The nanobody in this walk-through covers a largely hydrophobic surface, made of helices and a connecting loop, on a WXG100 family type VII secretion target from Ilumatobacter sp. All structures and outcomes here are model predictions, unverified by measurement.

Target sequence: MPMFGADIAALRRFARSLRHRKQEIDATRQRLAAVVESLPWTGDDHDRFVEEWRRVHSPALMSIVTEMSQASSQAAYHADRQEQASRRGS

Starting nanobody: QVQLVESGGGLVQAGGSLRLSCAASGSTSDLLLIGWYRQAPGKQRDFLAVIFIFGIIFYADSVKGRFTISRDNAKNTAYLQMNSLKVEDTAVYYCAAPPLDSPTPAYWGQGTQVTVSS

Computed backbone of the complex, before any changes:
């Protein structure tokens, strides 16, 4: 027996969950960026930490956000394709 | 508001170990990071280590390999394990955390004294 409606709904819930999660990660990344710039120490360790944050950690978080955004869009696209295929085939 | 309390300081022989604790209380659910600092008499406050909410860790070069930062989110506590202690590690040790709505670390502990004897 086909479960088109349940499969489509599951894909759409997954897409929404990924969008929610990536928005939380990106918001936290932006708050951390502001905190990193204002830490209460100076000197070579501070400069190296800010550079590492900018070069490594912030981009790594952005990459995760991008991957989650792409996965969300793919899940939504697949749900739409399944819904349209169900209409044509029924 | 967040309160931070350091503990675990004391007198230790060179080459020894100490573990410091930074207990956070109050509105702690949004602490984005906790950092450890120290200040010796007549010197500027030095950065030692920071641990982020995502588990990213960063150490000052002067303590890398000897000190380890960790956190227990269930207890709202950060730890600084200090190994291979040297006389130059003698200082008052502080933990600090920024408030959620400000980029400046505004929450500081009272400090805990660490004294390393030769």
């Amino acid at each position: 027996m086909p479960m088109f409606g349940a499969d489509i709904a599951a894909l759409r819930r997954f897409a929404r969950s990924l969008r929610h999660r990536k928005q939380e990660i990106d918001a936290t990344r932006q708050r951390l960026a502001a905190v990193v710039e204002s830490l209460p120490w100076t000197g070579d360790d501070h400069d190296r930490f800010v550079e590492e944050w900018r070069r490594v950690h912030s981009p790594a978080l952005m990459s995760i956000v991008t991957e989650m955004s792409q996965a969300s869009s793919q899940a939504a696209y697949h749900a739409d394709r399944q819904e349209q295929a169900s209409r044509r085939g029924s | 508001q967040v309160q931070l309390v350091e503990s675990g300081g004391g007198l230790v022989q060179a080459g020894g170990s100490l573990r410091l604790s930074c207990a956070a209380s109050g509105s702690t659910s949004d602490l984005l990071l906790i950092g450890w600092y120290r200040q010796a008499p007549g010197k500027q406050r030095d950065f030692l280590a920071v641990i982020f909410i995502f588990g990213i860790i960063f150490y000052a070069d002067s303590v890398k390999g000897r000190f380890t930062i960790s956190r227990d989110n269930a207890k709202n506590t950060a730890y600084l394990q200090m190994n291979s202690l040297k006389v130059e590690d003698t200082a008052v040790y502080y933990c600090a955390a920024p408030p959620l709505d400000s980029p400046t670390p505004a929450y500081w502990g009272q400090g805990t004294q660490v004294t390393v004897s030769s």

Numbering is sequential along each chain, with no antibody scheme applied. The target presents T28, R31, L32 and V35 on one helical stretch, L39, P40 and W41 in the loop, and R48, F49, W53, H57 and L61 on the helical stretch beyond. Each round alters the current lead, initially the starting nanobody, and every substitution is in the binder.

## Round 1: I53M, F54R, F58L

Variant I53M/F54R/F58L, scored against the target, gives a large loss in predicted affinity. All three positions lie in CDR2. In the lead, I53 grazes target T28, F54 rests on target T28, L32 and L61, and F58 covers target R48, F49 and E52. The variant has no reliable pose. Removing two aromatic rings could be costly, but the substitutions cannot be judged separately.

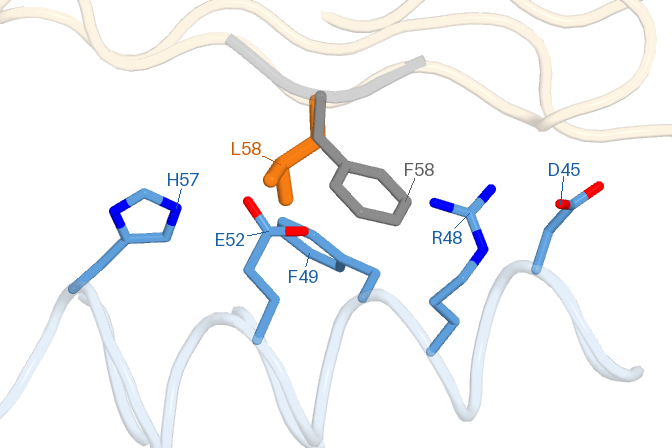
F58L overlaid on the earlier pose near target R48, F49 and E52, with the old side chain gray, the new one orange and target residues blue. The close-ups each come from a single predicted structure, whose polar contacts are dashed; the description keeps to bonds found in a majority of the models.

## Round 2: F54R, P98V, P105G

In the calculations, F54R/P98V/P105G appears to compromise binding severely. Again no dependable pose emerges. F54R brings charge to a mostly nonpolar patch, while the replaced CDR3 prolines, which touch target V35 and P40 respectively, may also stiffen their loop.

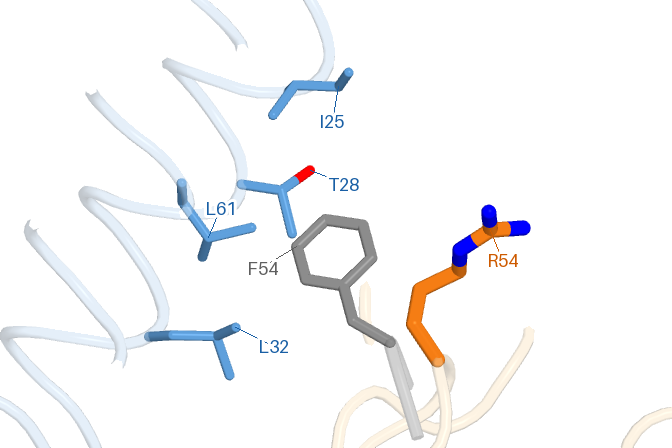
F54R overlaid on the earlier pose, among target I25, T28, L32 and L61.

## Round 3: A106Q

The A106Q variant looks, in the model, like a better binder than the current lead, and replaces it. The CDR3 alanine makes no consistent contact, whereas glutamine reaches target P40. Framework Y37 also gains a hydrogen bond to target W41, and binder P103 meets target V35. The longer side chain may help seat the nanobody against the target's loop.

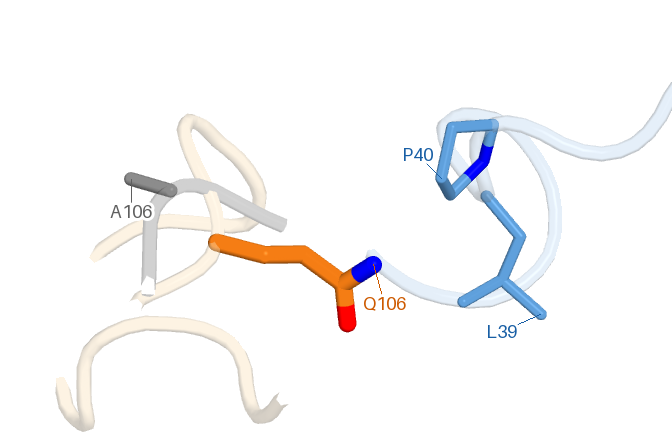
A106Q beside target L39 and P40.

## Round 4: L32V, G55N, P98T

The L32V/G55N/P98T variant shows improved predicted binding, and all three substitutions carry forward. In CDR1, valine keeps the contact with target L32 but gives up target R31. Position 55 in CDR2 has no stable contact before or after, and T98 only brushes target V35, where proline packed.

Elsewhere, binder I56 gains target F49, and binder L100 settles against target R31 and L32. The benefit may therefore be indirect, and no single substitution can claim it.

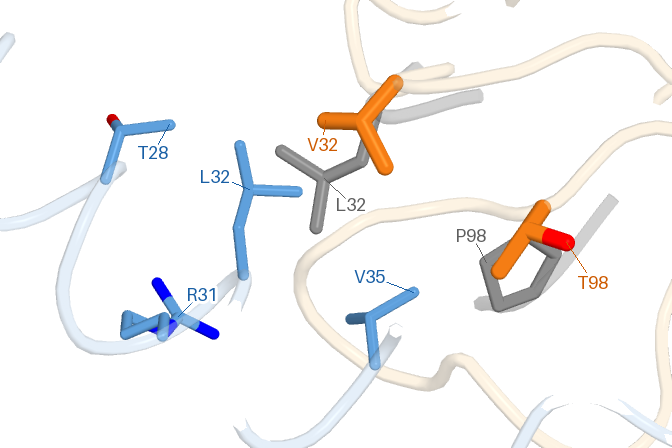
L32V and P98T near target T28, R31, L32 and V35.

## Round 5: L100D

Set against the current lead, L100D is predicted to underperform it by a wide margin. The CDR3 leucine lies across target T28, R31 and L32. Aspartate keeps only R31 and forms a salt bridge with it, but neighboring binder D101 loses its own bridge to that arginine. The variant seems to exchange one ion pair for another while giving up hydrophobic packing, including that of binder F54 on target L32.

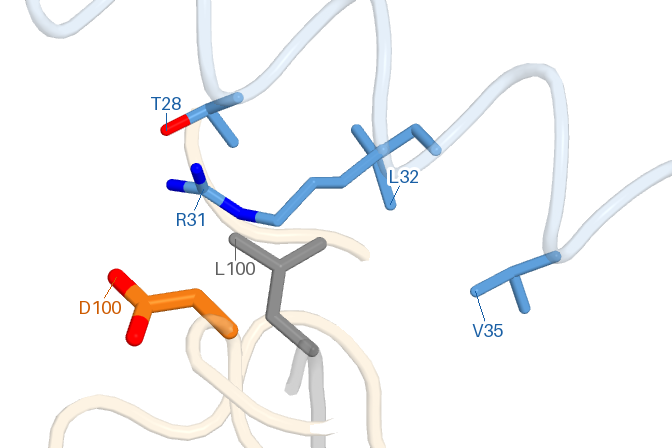
L100D with target T28, R31, L32 and V35.

## Round 6: I56V, L100G

Per the model, I56V/L100G probably impairs recognition of the target greatly. In CDR2, I56 spans target F49, W53 and H57, while the shorter valine reaches only H57. Glycine at 100 scarcely meets target R31, and the binder's D101 salt bridge and Y37 hydrogen bond disappear. Both substitutions remove nonpolar bulk, a plausible shared cost.

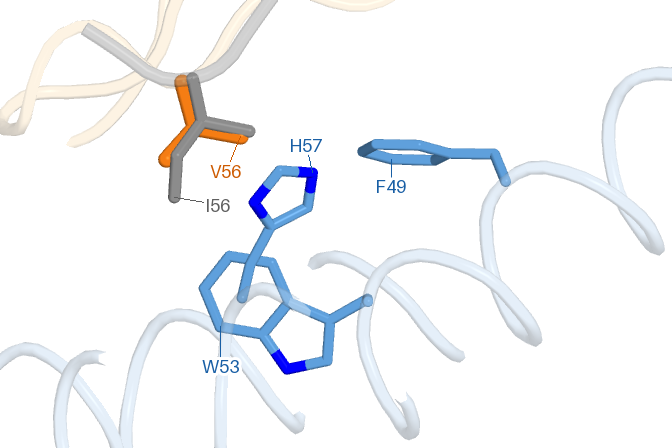
I56V facing target F49, W53 and H57.

## Round 7: I53L

Scoring variant I53L against the target predicts a large drop in affinity. In the current lead, isoleucine packs against target L32, whereas leucine merely grazes target T28. Binder I56 also loses target F49, and binder L100 loses target L32. These isomers differ only in branching, so shape apparently matters here beyond hydrophobicity.

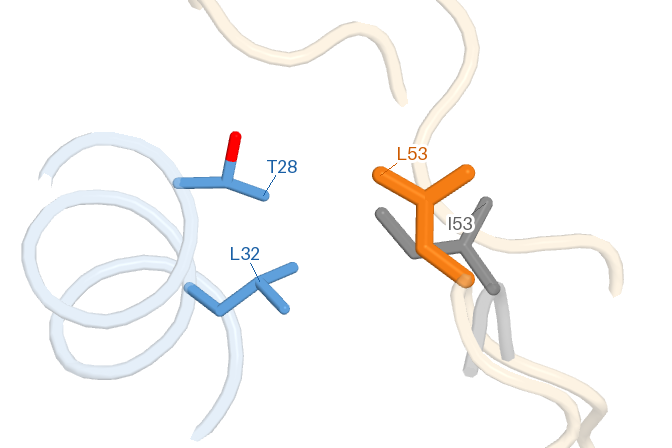
I53L near target T28 and L32.

## Round 8: I56Q, F58I

I56Q/F58I appears to weaken modelled binding sharply. In the lead, these two residues together cover target W41, R48, F49, E52, W53 and H57. The variant cannot be placed with confidence. A polar amide at 56 and a smaller side chain at 58 may both suit this aromatic-rich surface poorly.

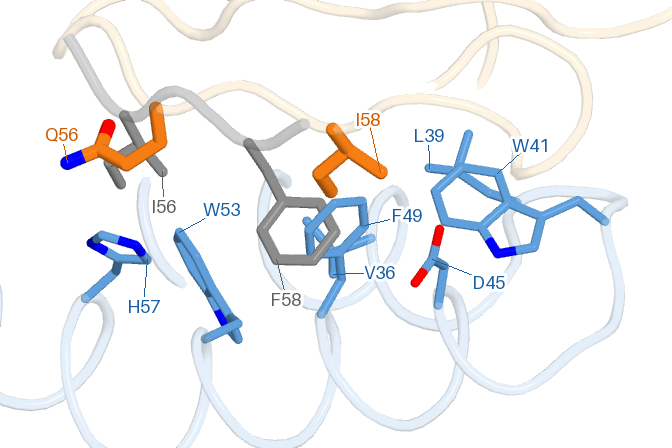
F58I and I56Q with target residues including W41, F49, W53 and H57.

## Round 9: L100E, Q106A

The L100E/Q106A variant looks like a worse binder than the current lead in the prediction. Like aspartate, glutamate pairs with target R31 while the bridge from binder D101 and the packing on target T28 and L32 are lost. Returning to alanine at 106 also removes a contact with target P40. The contacts do not explain why this penalty is milder than that of L100D.

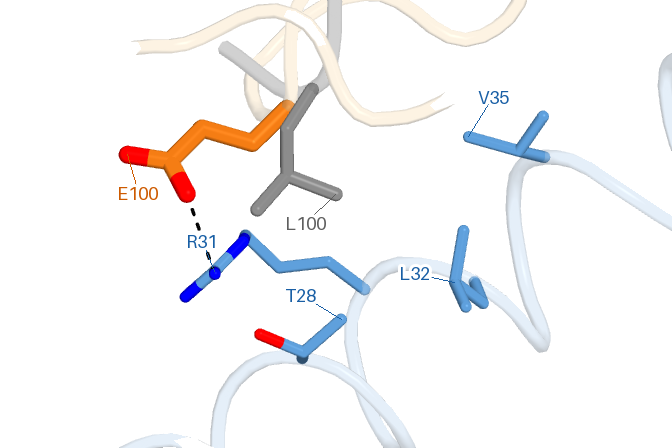
L100E with target T28, R31, L32 and V35.

## Round 10: F54V

The F54V variant shows greatly reduced predicted binding. The lead's phenylalanine touches target I25, T28, L32 and L61, and with valine no credible pose is found. Because this substitution comes alone, it implicates position 54 directly. Valine is hydrophobic too, but probably too small to span the patch.

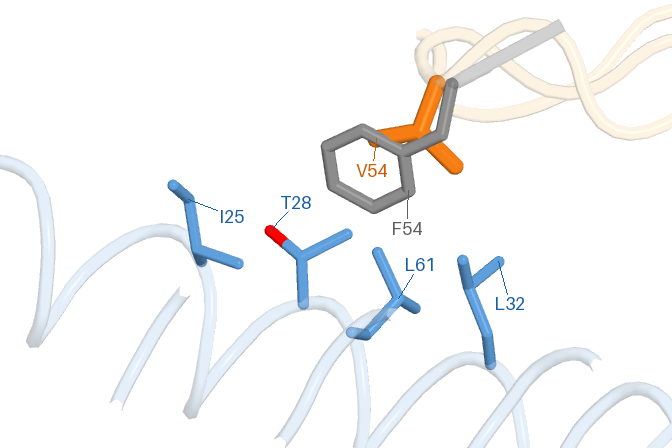
F54V among target I25, T28, L32 and L61.

## Round 11: F52L, T104G

The set F52L/T104G is predicted to outperform the current lead and takes its place. In CDR2, leucine retains target L32 and F49 but releases target V36. In CDR3, threonine skims target S38, and glycine skims both S38 and P40.

Binder V32, F47 and V50 pick up target V35, D45 and F49 respectively, although binder L100 loses target L32. Smaller side chains may let the surfaces settle together, but neither substitution is tested alone.

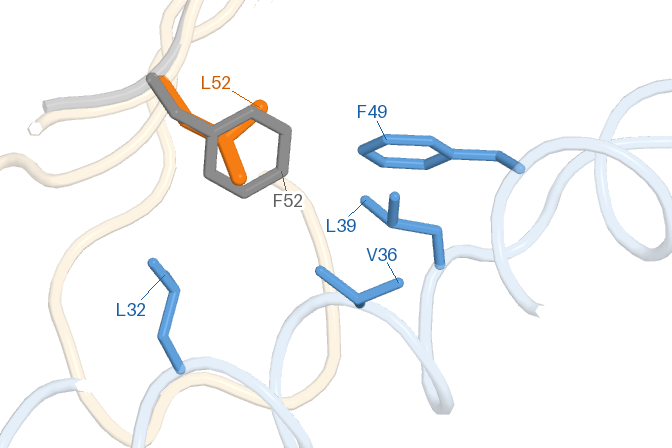
F52L with target L32, V36, L39 and F49.

## Round 12: V50F, F54Y, I56W

According to the model, V50F/F54Y/I56W probably impairs recognition of the target. In CDR2, F50 adds target L39 to the W41 and F49 that valine touches. W56 adds target V36 and E52 and hydrogen-bonds to target E52 and H57. Yet Y54 loses target I25 and L32, while binder L33, Y37 and L52 each lose an interaction. The added bulk may gain local contacts at the expense of overall fit.

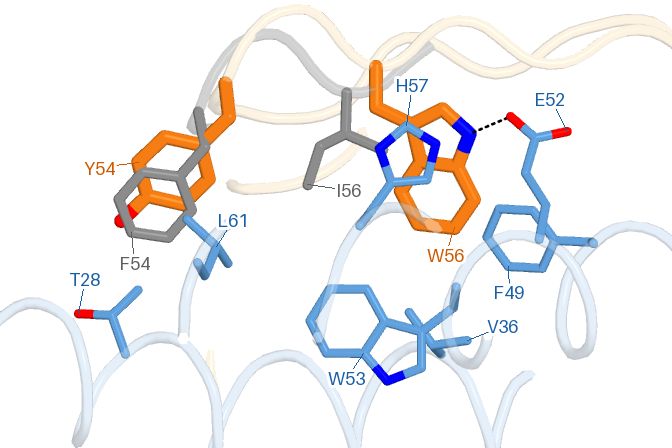
I56W and F54Y with target residues including T28, E52, H57 and L61.

## Round 13: S102N, P105Y

Scored against the target, variant S102N/P105Y loses predicted affinity. In CDR3, S102 lightly touches target V35 and S38, and P105 sits on target P40. Neither replacement holds a contact. New packing on target A34 and V35 accompanies loss of the binder's Y37 hydrogen bond and some CDR2 packing, suggesting a less favorable seating.

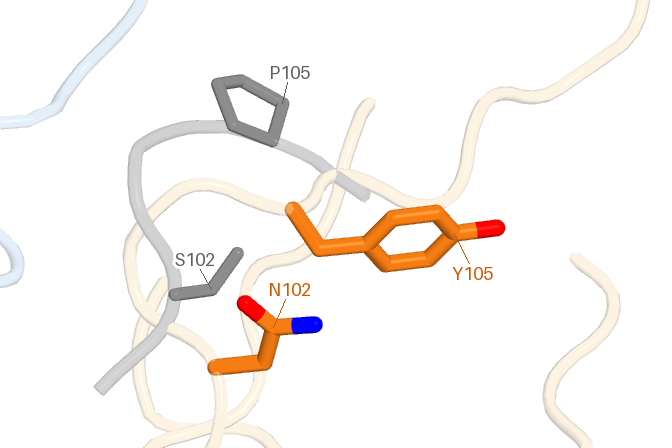
P105Y and S102N, with the old binder overlaid on the new pose and no target residue near enough to draw.

## Round 14: V50S, L100S, P105F

In the calculations, V50S/L100S/P105F appears to compromise binding heavily. Serine at 50 loses target W41 and hardly reaches target F49. Serine at 100 keeps target R31, but F105 leaves target P40. Binder Y37 loses its hydrogen bond to target W41, and binder F58 its packing there. Despite gains by binder L33 and L52, a weakened hold on the target's loop may explain the result.

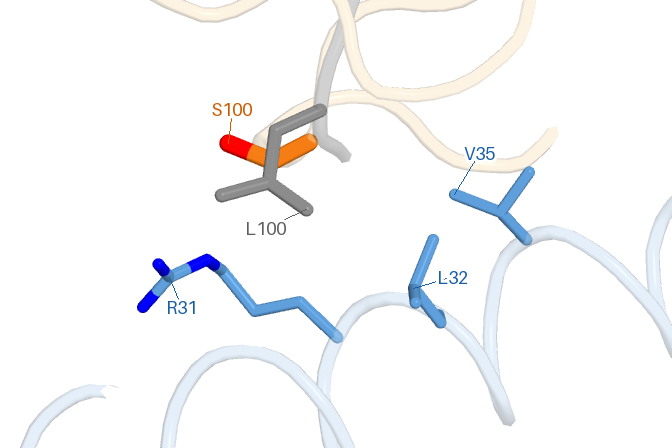
L100S near target R31, L32 and V35.

## Round 15: F54V, F58Y

The F54V/F58Y variant looks, computationally, like a far worse binder than the current lead. It yields no trustworthy pose. Tyrosine adds a hydroxyl to a ring lying against target W41, D45, R48, F49 and E52, but F54V alone was already very damaging, so little can be learned about F58Y.

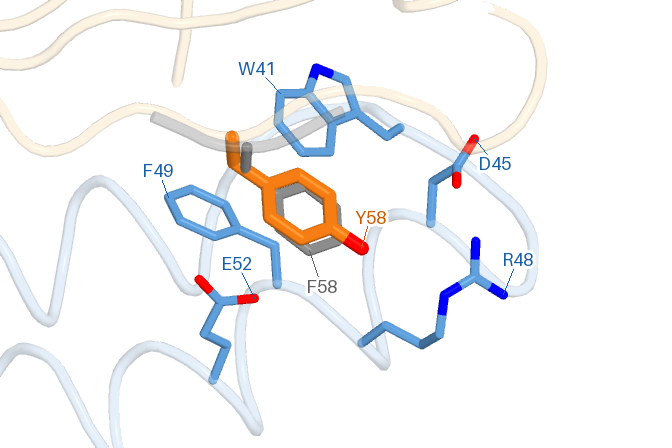
F58Y with target W41, D45, R48, F49 and E52.

## Round 16: F54K, G104L, P105V

The F54K/G104L/P105V variant shows much weaker predicted binding. Lysine keeps none of phenylalanine's contacts, consistent with charge being unwelcome on that patch. L104 only brushes target S38, and V105 loses target P40. The binder's Y37 hydrogen bond goes too, so the damage may have several sources.

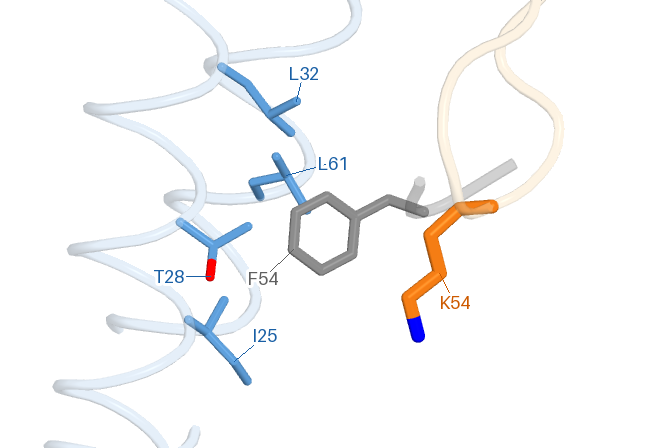
F54K with target I25, T28, L32 and L61.

## What the target asks of a binder

The best design comes from round 11 and carries L32V, F52L, G55N, P98T, T104G and A106Q. It is predicted to bind far better than the start, with a confidently modelled interface.

Final nanobody: QVQLVESGGGLVQAGGSLRLSCAASGSTSDLVLIGWYRQAPGKQRDFLAVILIFNIIFYADSVKGRFTISRDNAKNTAYLQMNSLKVEDTAVYYCAATPLDSPGPQYWGQGTQVTVSS

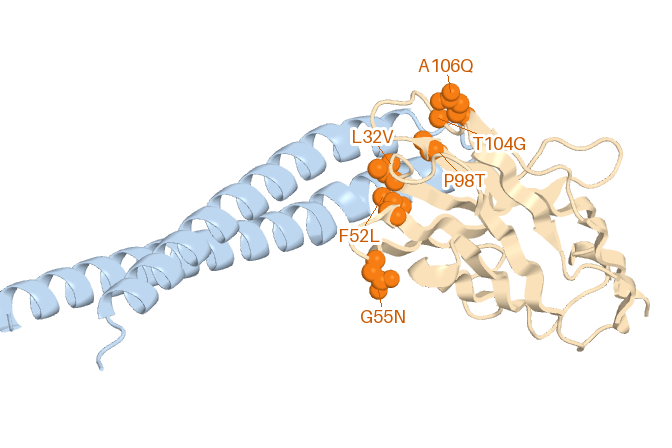
The final complex, with the target pale blue, the binder pale orange and side chains that differ from the start as orange spheres.

The predictions favor a closely fitted, hydrophobic CDR2. Binder F54 covers the patch around target L32 and L61, and I53 packs beside it, where even leucine fares badly. Binder V50, L52, I56 and F58 surround target F49, though their individual contributions are not isolated.

In CDR3, the model favors leucine at 100 beside target R31, leaving the salt bridge to binder D101, and proline at 105 against target P40. Glutamine at 106 helps, although its P40 contact is not evident in the final pose. From the framework, Y37 hydrogen-bonds to target W41, F47 packs on it, and D61 pairs with target R48.

The predictions argue against small or charged residues at binder position 54 and acids at 100. Less directly, they discourage polar residues at 50 and 56, replacing proline 105, and enlarging several CDR2 side chains at once.